# Tuning a helical minibinder against holo-[acyl-carrier-protein] synthase

The target is a gammaproteobacterial holo-[acyl-carrier-protein] synthase: MIRSIGIDLVARTRIERSLDRFGDRFVSKVLDDRERRRFEKLSGDRIGYLARRFAGKEAVAKALGTGMRQGVSFKQIGIRKRLDGSPWVELVGAALTRLGTDHIHISLSDEREYAIAWVVIEFSGG

The starting design is a 90-residue minibinder: MSDREVERDLREILRQFARLVRREIKRLNRRRLSSEDRDARILAFLRVARRRLKKRLKRKGLSKPSRKILRSFDRFMDFVERFFRRDRRR

Backbone model:
Amino acid sequence: MIRSIGIDLVARTRIERSLDRFGDRFVSKVLDDRERRRFEKLSGDRIGYLARRFAGKEAVAKALGTGMRQGVSFKQIGIRKRLDGSPWVELVGAALTRLGTDHIHISLSDEREYAIAWVVIEFSGG
Amino acid sequence: MSDREVERDLREILRQFARLVRREIKRLNRRRLSSEDRDARILAFLRVARRRLKKRLKRKGLSKPSRKILRSFDRFMDFVERFFRRDRRR
């Protein structure tokens, strides 16, 4: 049974501007420790990595009903990858409390100009 | 049209779309419906809402991003339908 949805879109150029203005502080705000370690090892598109995480985490927060407010923050929302490359969401803190026992699913687009994220939350009681 | 203006328009359209869908989900979840009937109505509403999303994107003259957004929505719908499909008629 569907509980909620979330959607976000972010332009690559907006991520570039945020890095220009805030540097490492922006990266530290958006990425958790596992994501930061992966980001530092990337040989490829760092801007795309950030854009997908930014859009994904915003879409998650919107689906939870809080946005990045009410104790919910970017670092509480981890975007992980399965072996097949499909994304999944790991929550901690206030974000996990807001999800409760329900299930969350995410779809990320691989777009050059924009990152687009779609999130659905389903009730666990089936 | 500047890149910043395009992003702002796209984000606003998607925000309005998401708000519309969440409102309908809340409305249906407050009714005395089976989980199957509720999910079927939400999926039907999403299909109608897609037509409205396409029209709003087209009216703004955003053909390239519109195609990408609608493709991403269709992939998301395929994902949602696999979890909530109750009927195997075809």
């Amino acid at each position: 049974m569907i509980r909620s949805i979330g959607i976000d879109l972010v332009a690559r150029t907006r991520i570039e501007r945020s890095l220009d203005r805030f540097g490492d502080r922006f990266v530290s705000k958006v990425l958790d420790d596992r994501e930061r370690r992966r980001f530092e090892k990337l040989s490829g598109d760092r801007i795309g990595y950030l854009a997908r995480r930014f859009a994904g985490k915003e879409a998650v927060a919107k689906a939870l009903g809080t946005g990045m407010r009410q104790g919910v923050s970017f670092k509480q929302i981890g975007i992980r990858k399965r072996l097949d490359g499909s994304p999944w969401v790991e929550l901690v803190g206030a974000a996990l409390t807001r999800l409760g026992t329900d299930h969350i699913h995410i779809s990320l687009s691989d777009e050059r100009e924009y990152a687009i994220a779609w999130v659905v939350i389903e009730f666990s009681g089936g | 049209m500047s890149d910043r203006e395009v992003e702002r328009d796209l984000r606003e359209i998607l925000r309005q779309f998401a708000r519309l869908v969440r409102r309908e989900i809340k409305r249906l979840n407050r009714r005395r419906l089976s989980s199957e009937d509720r999910d079927a109505r939400i999926l039907a509403f999403l299909r109608v809402a897609r037509r409205r999303l396409k029209k709003r994107l087209k009216r703004k003259g955003l053909s390239k991003p519109s195609r990408k957004i609608l493709r991403s929505f269709d992939r998301f719908m395929d994902f949602v339908e696999r979890f909530f499909r109750r009927d195997r008629r075809r």

The binder lays its helices across the target's strands. Helix 1 follows the target from Ile2 to Ala11, helix 2 touches its N-terminus, and helix 3 covers the strands carrying His105 and Trp118. All structures and binding effects here are computed rather than measured, and may be mistaken.

Each candidate is built on, and compared with, the working design, the best one so far.

## 1. Could L10K + F79I boost predicted binding?

No, it is predicted to reduce binding sharply. In helix 1, Lys10 forms a salt bridge with target Glu111 but gives up leucine's contact with target Leu9, and the pose shifts. In helix 3, Ile79 still meets target His105. A charge may be a poor trade for hydrophobic packing at position 10.

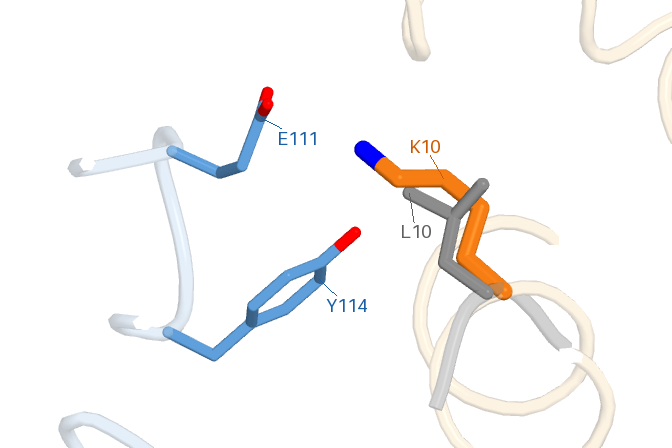
L10K near target Glu111 and Tyr114, with the old binder overlaid on the new pose (old side chain gray, new orange, target residues blue). These views use one predicted model apiece and draw its polar contacts as dashes; some don't hold up in repeat predictions, and the text doesn't count them.

## 2. Is V6A + I42P + I69L + R75W worth synthesizing, going by predicted affinity?

No, it is expected to bind much worse. The binder's Pro42 loses target Ile2 and may distort helix 2, since proline lacks a backbone NH. Its Leu69 leaves target Leu9 for Ser109 and Glu111 as the pose shifts. Position 6 remains peripheral, and Trp75's new packing against target His105, Ile106 and Ser107 evidently cannot compensate.

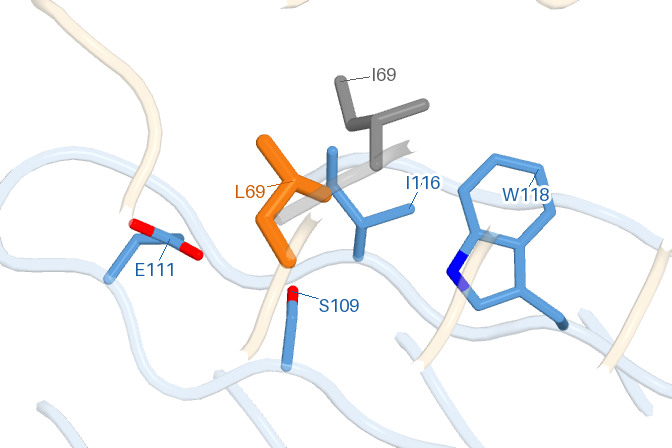
I69L, old binder overlaid on the new pose, with target Ser109, Glu111, Ile116 and Trp118.

## 3. Is D39K + F83Y predicted to bind more strongly?

No, it appears comparable. Lys39 in helix 2 drops a hydrogen bond to the backbone of target Ile2, while Tyr83 in helix 3 adds hydrogen bonds to target His105 and Glu122. These effects may cancel, or both may be small. The starting design stays.

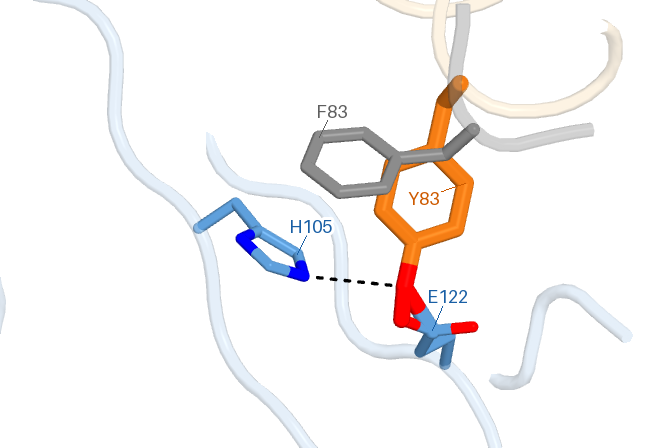
F83Y beside target His105 and Glu122.

## 4. Could D39Y + K68V weaken the modelled interaction?

Unlikely; it is predicted to strengthen it. The binder's Tyr39 packs against target Ile2 in place of a backbone hydrogen bond. In helix 3, Val68 gives up lysine's salt bridge with target Glu111 but still touches that residue and also reaches Ile116. Both changes offer nonpolar surface to an isoleucine, which may explain the gain. The pair is carried forward as the working design.

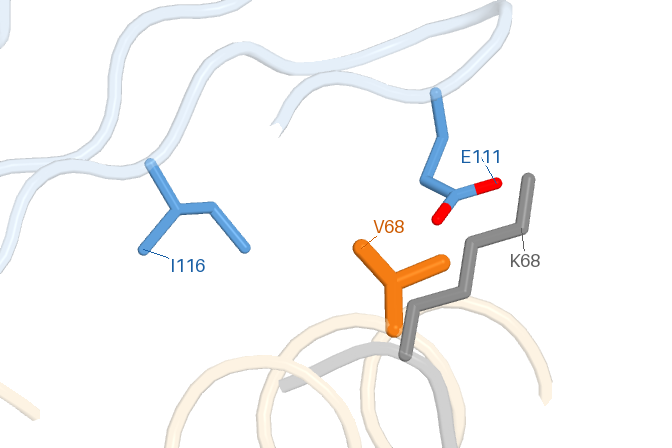
K68V beside target Glu111 and Ile116.

## 5. Does R11Y + Y39F + I42M + F76L undermine the working design?

Yes, predicted binding falls steeply. Arg11 in helix 1 has a salt bridge with target Asp8 and a hydrogen bond to Leu9's backbone; tyrosine replaces both with a hydrogen bond to target Lys62. Phe39 loses target Ile2, which position 42 only grazes either way, and Leu76 in helix 3 swaps target Ile5 for Ser107. Any of these losses could contribute.

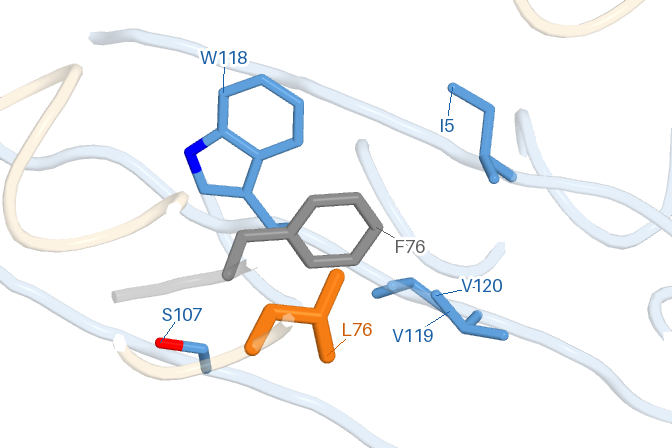
F76L among target Ile5, Ser107, Trp118, Val119 and Val120.

## 6. Could R4Y + E7F + S72V + F83K boost predicted binding?

No, it is expected to reduce binding. In helix 1, Tyr4 leaves target Arg17, and Phe7 adds packing but forfeits glutamate's salt bridge with target Arg14 and hydrogen bond to Ala11's backbone. The binder's Val72 cannot hydrogen-bond to target Trp118, and its Arg11 loses Asp8. These polar losses seem to outweigh Lys83's new salt bridge with target Glu122.

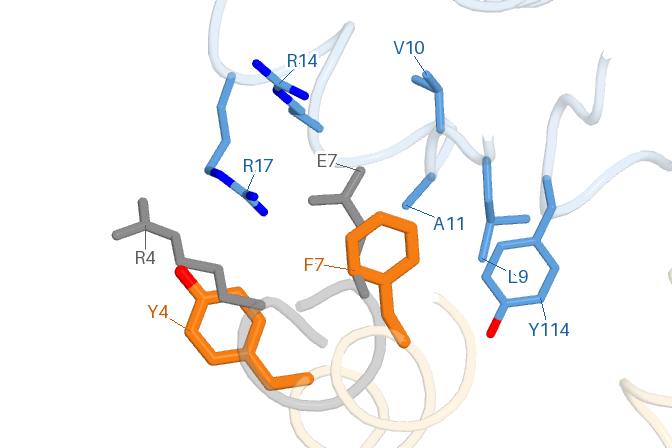
E7F and R4Y near target Leu9, Ala11, Arg14, Arg17 and Tyr114.

## 7. Is V21I + S35N worth making for a tighter predicted grip?

Probably not; computed binding looks unchanged. Ile21 in helix 1 rests on target Ile5 as valine does, and Asn35 in helix 2 only brushes target Gly126. Neither finds a substantial new partner, so the working design stands.

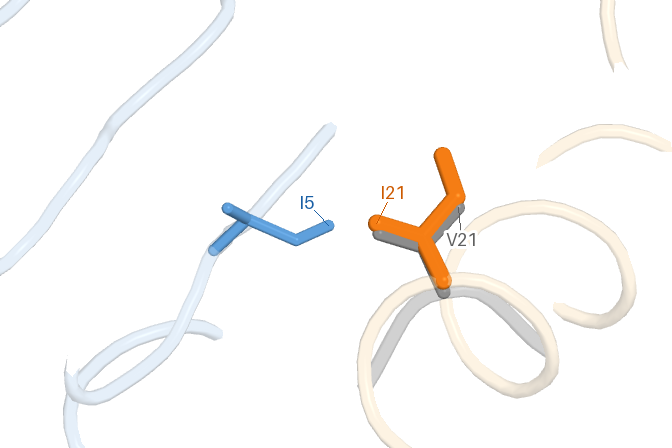
V21I against target Ile5.

## 8. Is R11K + A18W + I69A + F76M predicted to bind more strongly?

No, its modelled binding is far weaker. The binder's Lys11 keeps the charge but not arginine's bonds to target Asp8 and Leu9. Its Trp18 gains contacts along target Ile5 to Ile7, yet Ala69 withdraws from target Leu9 and Ile116, and Met76 loses Val120. Thinner packing beneath helix 3 is one plausible cost.

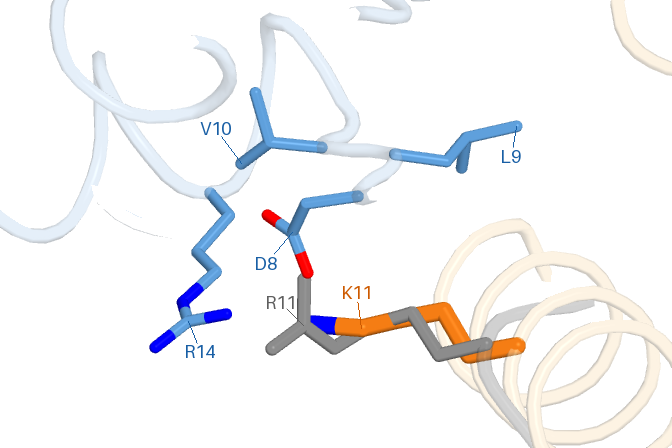
R11K near target Asp8, Leu9, Val10 and Arg14.

## 9. Could A18H + R22M + Y39V + F73V weaken the modelled interaction?

Unlikely; it is expected to stay similar. In helix 1, His18 supplies the hydrogen bond to target Ile5's backbone that Arg22 provides in the working design, while Met22 packs against target Ser4 and Ile5. That handover may preserve the fit. The binder's Val73 still reaches target Trp118, though Val39 loses Ile2. Nothing is carried forward.

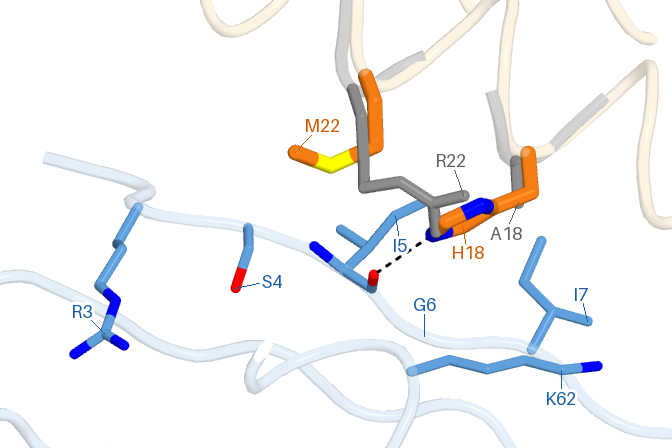
A18H and R22M along target Arg3 to Ile7, with Lys62.

## 10. Does R11M + F83H undermine the working design?

No, it keeps pace in the prediction, without displacing it. The binder's Met11 packs against target Asp8 and Leu9, while His83 makes no lasting contact. The Asp8 salt bridge therefore looks dispensable here, perhaps because methionine retains arginine's nonpolar reach without placing a positive charge near target Arg14 and Lys62.

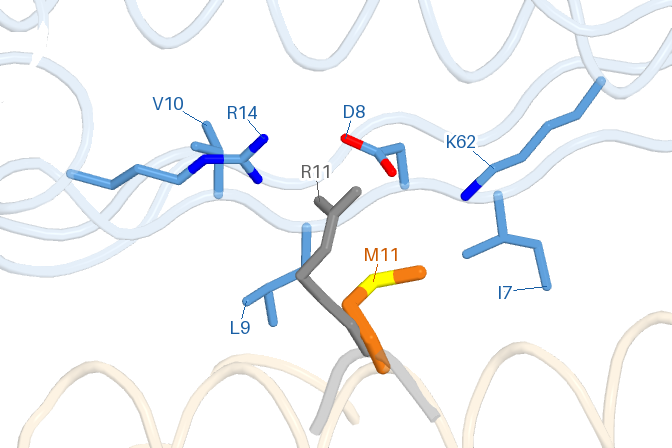
R11M near target Ile7 to Val10, Arg14 and Lys62.

## 11. Could L14Y + Y39F boost predicted binding?

No, computed binding drops greatly. Tyr14 in helix 1 keeps target Ile7 and Leu9 and adds Asp8, while Phe39 touches target Met1 and Ile2. However, the binder's Glu7 loses its hydrogen bond to target Ala11, and its Arg11 loses the Asp8 salt bridge. The larger ring at position 14 may be unsettling its neighbors.

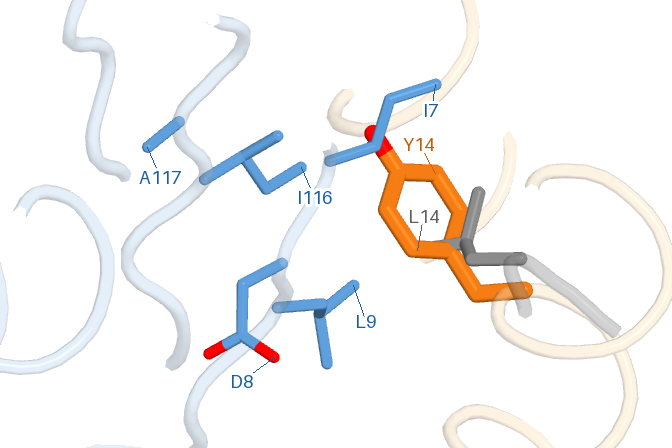
L14Y among target Ile7, Asp8, Leu9, Ile116 and Ala117.

## 12. Is D3N + R4I + F79D + F83Y worth synthesizing, going by predicted affinity?

Probably not; predicted binding looks level, so the working design stays. At the tip of helix 1, Asn3 only skims the target and Ile4 packs against its Arg14 and Arg17. In helix 3, Asp79 trades broad packing for a hydrogen bond to target Ser107, while Tyr83 keeps His105. Both ends of the interface seem fairly tolerant.

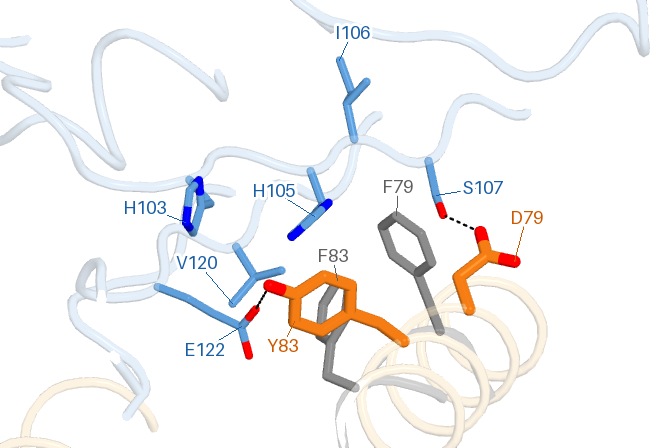
F83Y and F79D near target His105, Ile106, Ser107, Val120 and Glu122.

## 13. Is R11D + V21W predicted to bind more strongly?

No, it is expected to bind much more weakly. The binder's short Asp11 loses steady contact with the target, and its negative charge may be repelled by target Asp8. Trp21 adds bulk yet still touches only target Ile5. Either change could be responsible.

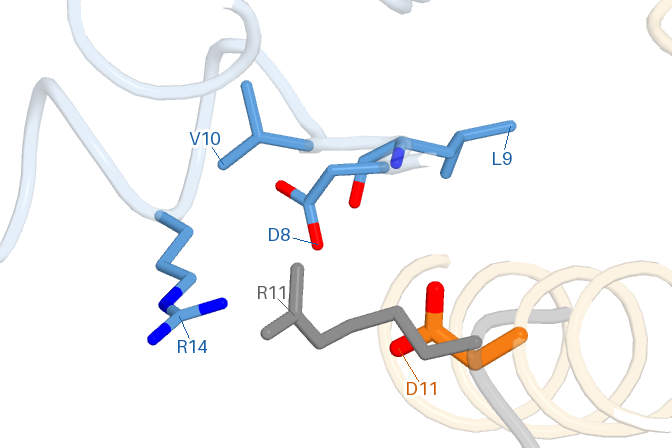
R11D near target Asp8, Leu9, Val10 and Arg14.

## 14. Could R11H + V21Y + R71H + R86H weaken the modelled interaction?

Yes, it is predicted to weaken it considerably. The binder's His11 keeps target Leu9 but loses Asp8, and Tyr21 finds nothing beyond target Ile5. In helix 3, His71 and His86 give up salt bridges with target Glu111 and Glu122, respectively. Histidine, shorter and mostly uncharged, is probably a poor substitute for arginine opposite these acids.

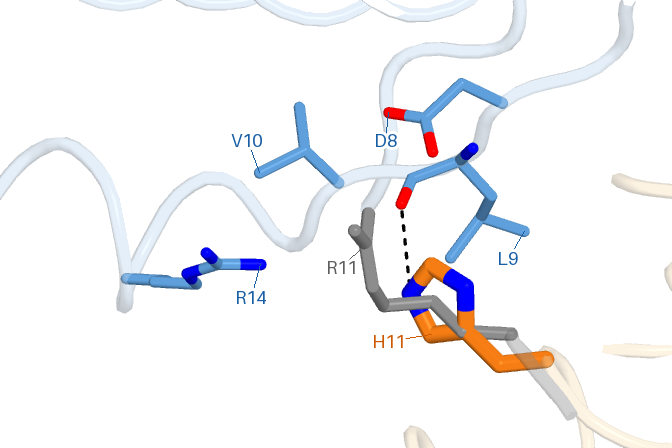
R11H near target Asp8, Leu9, Val10 and Arg14.

## 15. Does R4Y + E7Q + F17Y + Y39F undermine the working design?

Yes, its modelled binding is far worse. The binder's Gln7 hydrogen-bonds to target Thr13 instead of Ala11 and loses the Arg14 salt bridge, while Tyr4 hardly reaches target Arg17. Its Tyr17 and Phe39 lose steady contact, releasing target Ile7, Trp118 and Ile2. The damage may be spread across both polar and hydrophobic contacts.

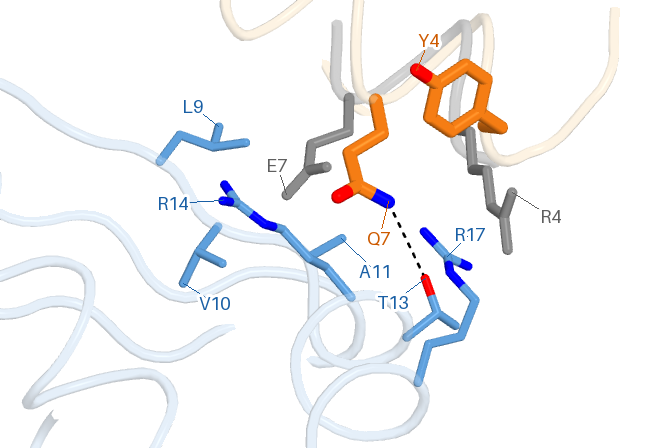
E7Q and R4Y near target Ala11, Thr13, Arg14 and Arg17.

## 16. Could V6N + L10F + A18V + F76L boost predicted binding?

No, it is expected to reduce binding sharply. The binder's Asn6, Phe10 and Val18 keep their predecessors' partners, but Leu76 holds only target Trp118, losing Ile5 and Val120. Its Phe17 also lets go of target Ile7 and Trp118. Leucine may be too small to span this patch, though the added bulk in helix 1 could also matter.

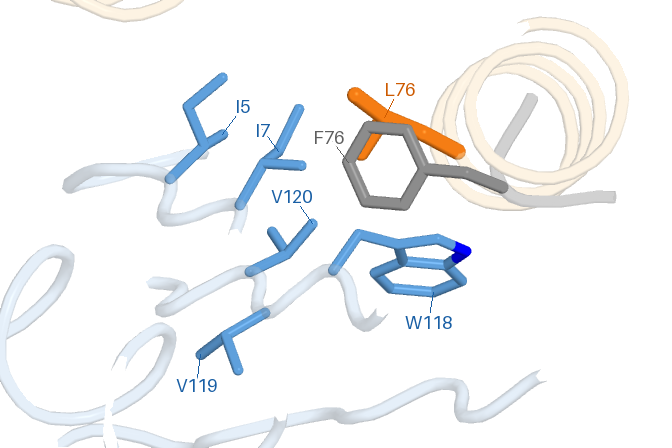
F76L among target Ile5, Ile7, Trp118, Val119 and Val120.

## 17. Is V21I + P65G + F79M + F83M worth making for a tighter predicted grip?

Yes, it is predicted to bind better and becomes the working design. In helix 3, Met79 adds target Val120 and Met83 adds Glu122, each keeping its earlier partners; flexible methionines may follow this surface better than rings do. The binder's Ile21 now reaches target Trp118, although its Phe17 loses contact and Gly65 only grazes target Tyr114. V21I brings no predicted gain in candidate 7, so any benefit from it may depend on its companions.

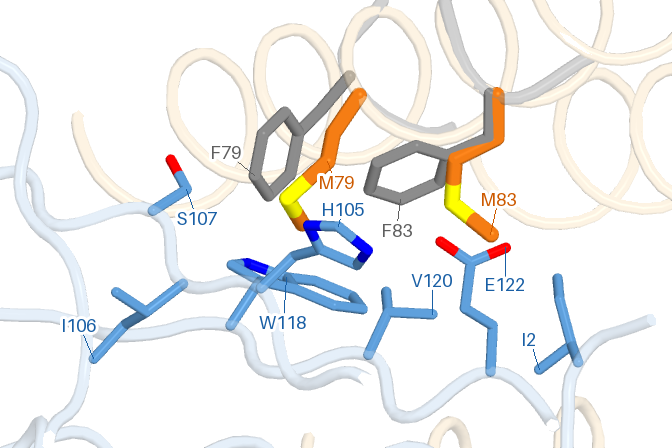
F79M and F83M near target His105, Ile106, Ser107, Val120 and Glu122.

## What this target wants

The best design overall carries V21I + D39Y + P65G + K68V + F79M + F83M and is predicted to bind far better than the start, with a confidently modelled interface: MSDREVERDLREILRQFARLIRREIKRLNRRRLSSEDRYARILAFLRVARRRLKKRLKRKGLSKGSRVILRSFDRFMDMVERMFRRDRRR

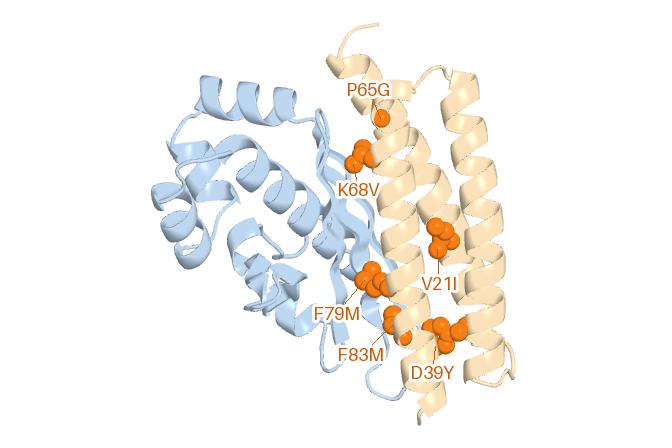
The final complex, target pale blue and binder pale orange, with changed side chains as orange spheres.

The predictions favor hydrophobic coverage of the target's strands. Binder Leu10, Leu14 and Ile69 cover target Leu9, with Leu14 also on Ile7, while Ile21 and Phe76 share target Ile5 and Trp118. Around that core, they favor Tyr39 on target Ile2 together with Val68 near Glu111, and methionines at binder positions 79 and 83 over target His105 and Val120.

Polar contacts frame this surface: binder Glu7 pairs with target Arg14, Ser72 with Trp118, Arg71 with Glu111, and Arg86 with Glu122. Binder position 11 seems to suit a long side chain, arginine or methionine, against target Asp8 and Leu9, although the lysine candidate fares badly.

The predictions discourage aromatic rings at binder positions 10, 14 and 21, replacing Glu7, Ile69 or Phe76, phenylalanine at 39, and proline within helix 2. Each appears only alongside other changes, so these are patterns rather than isolated effects.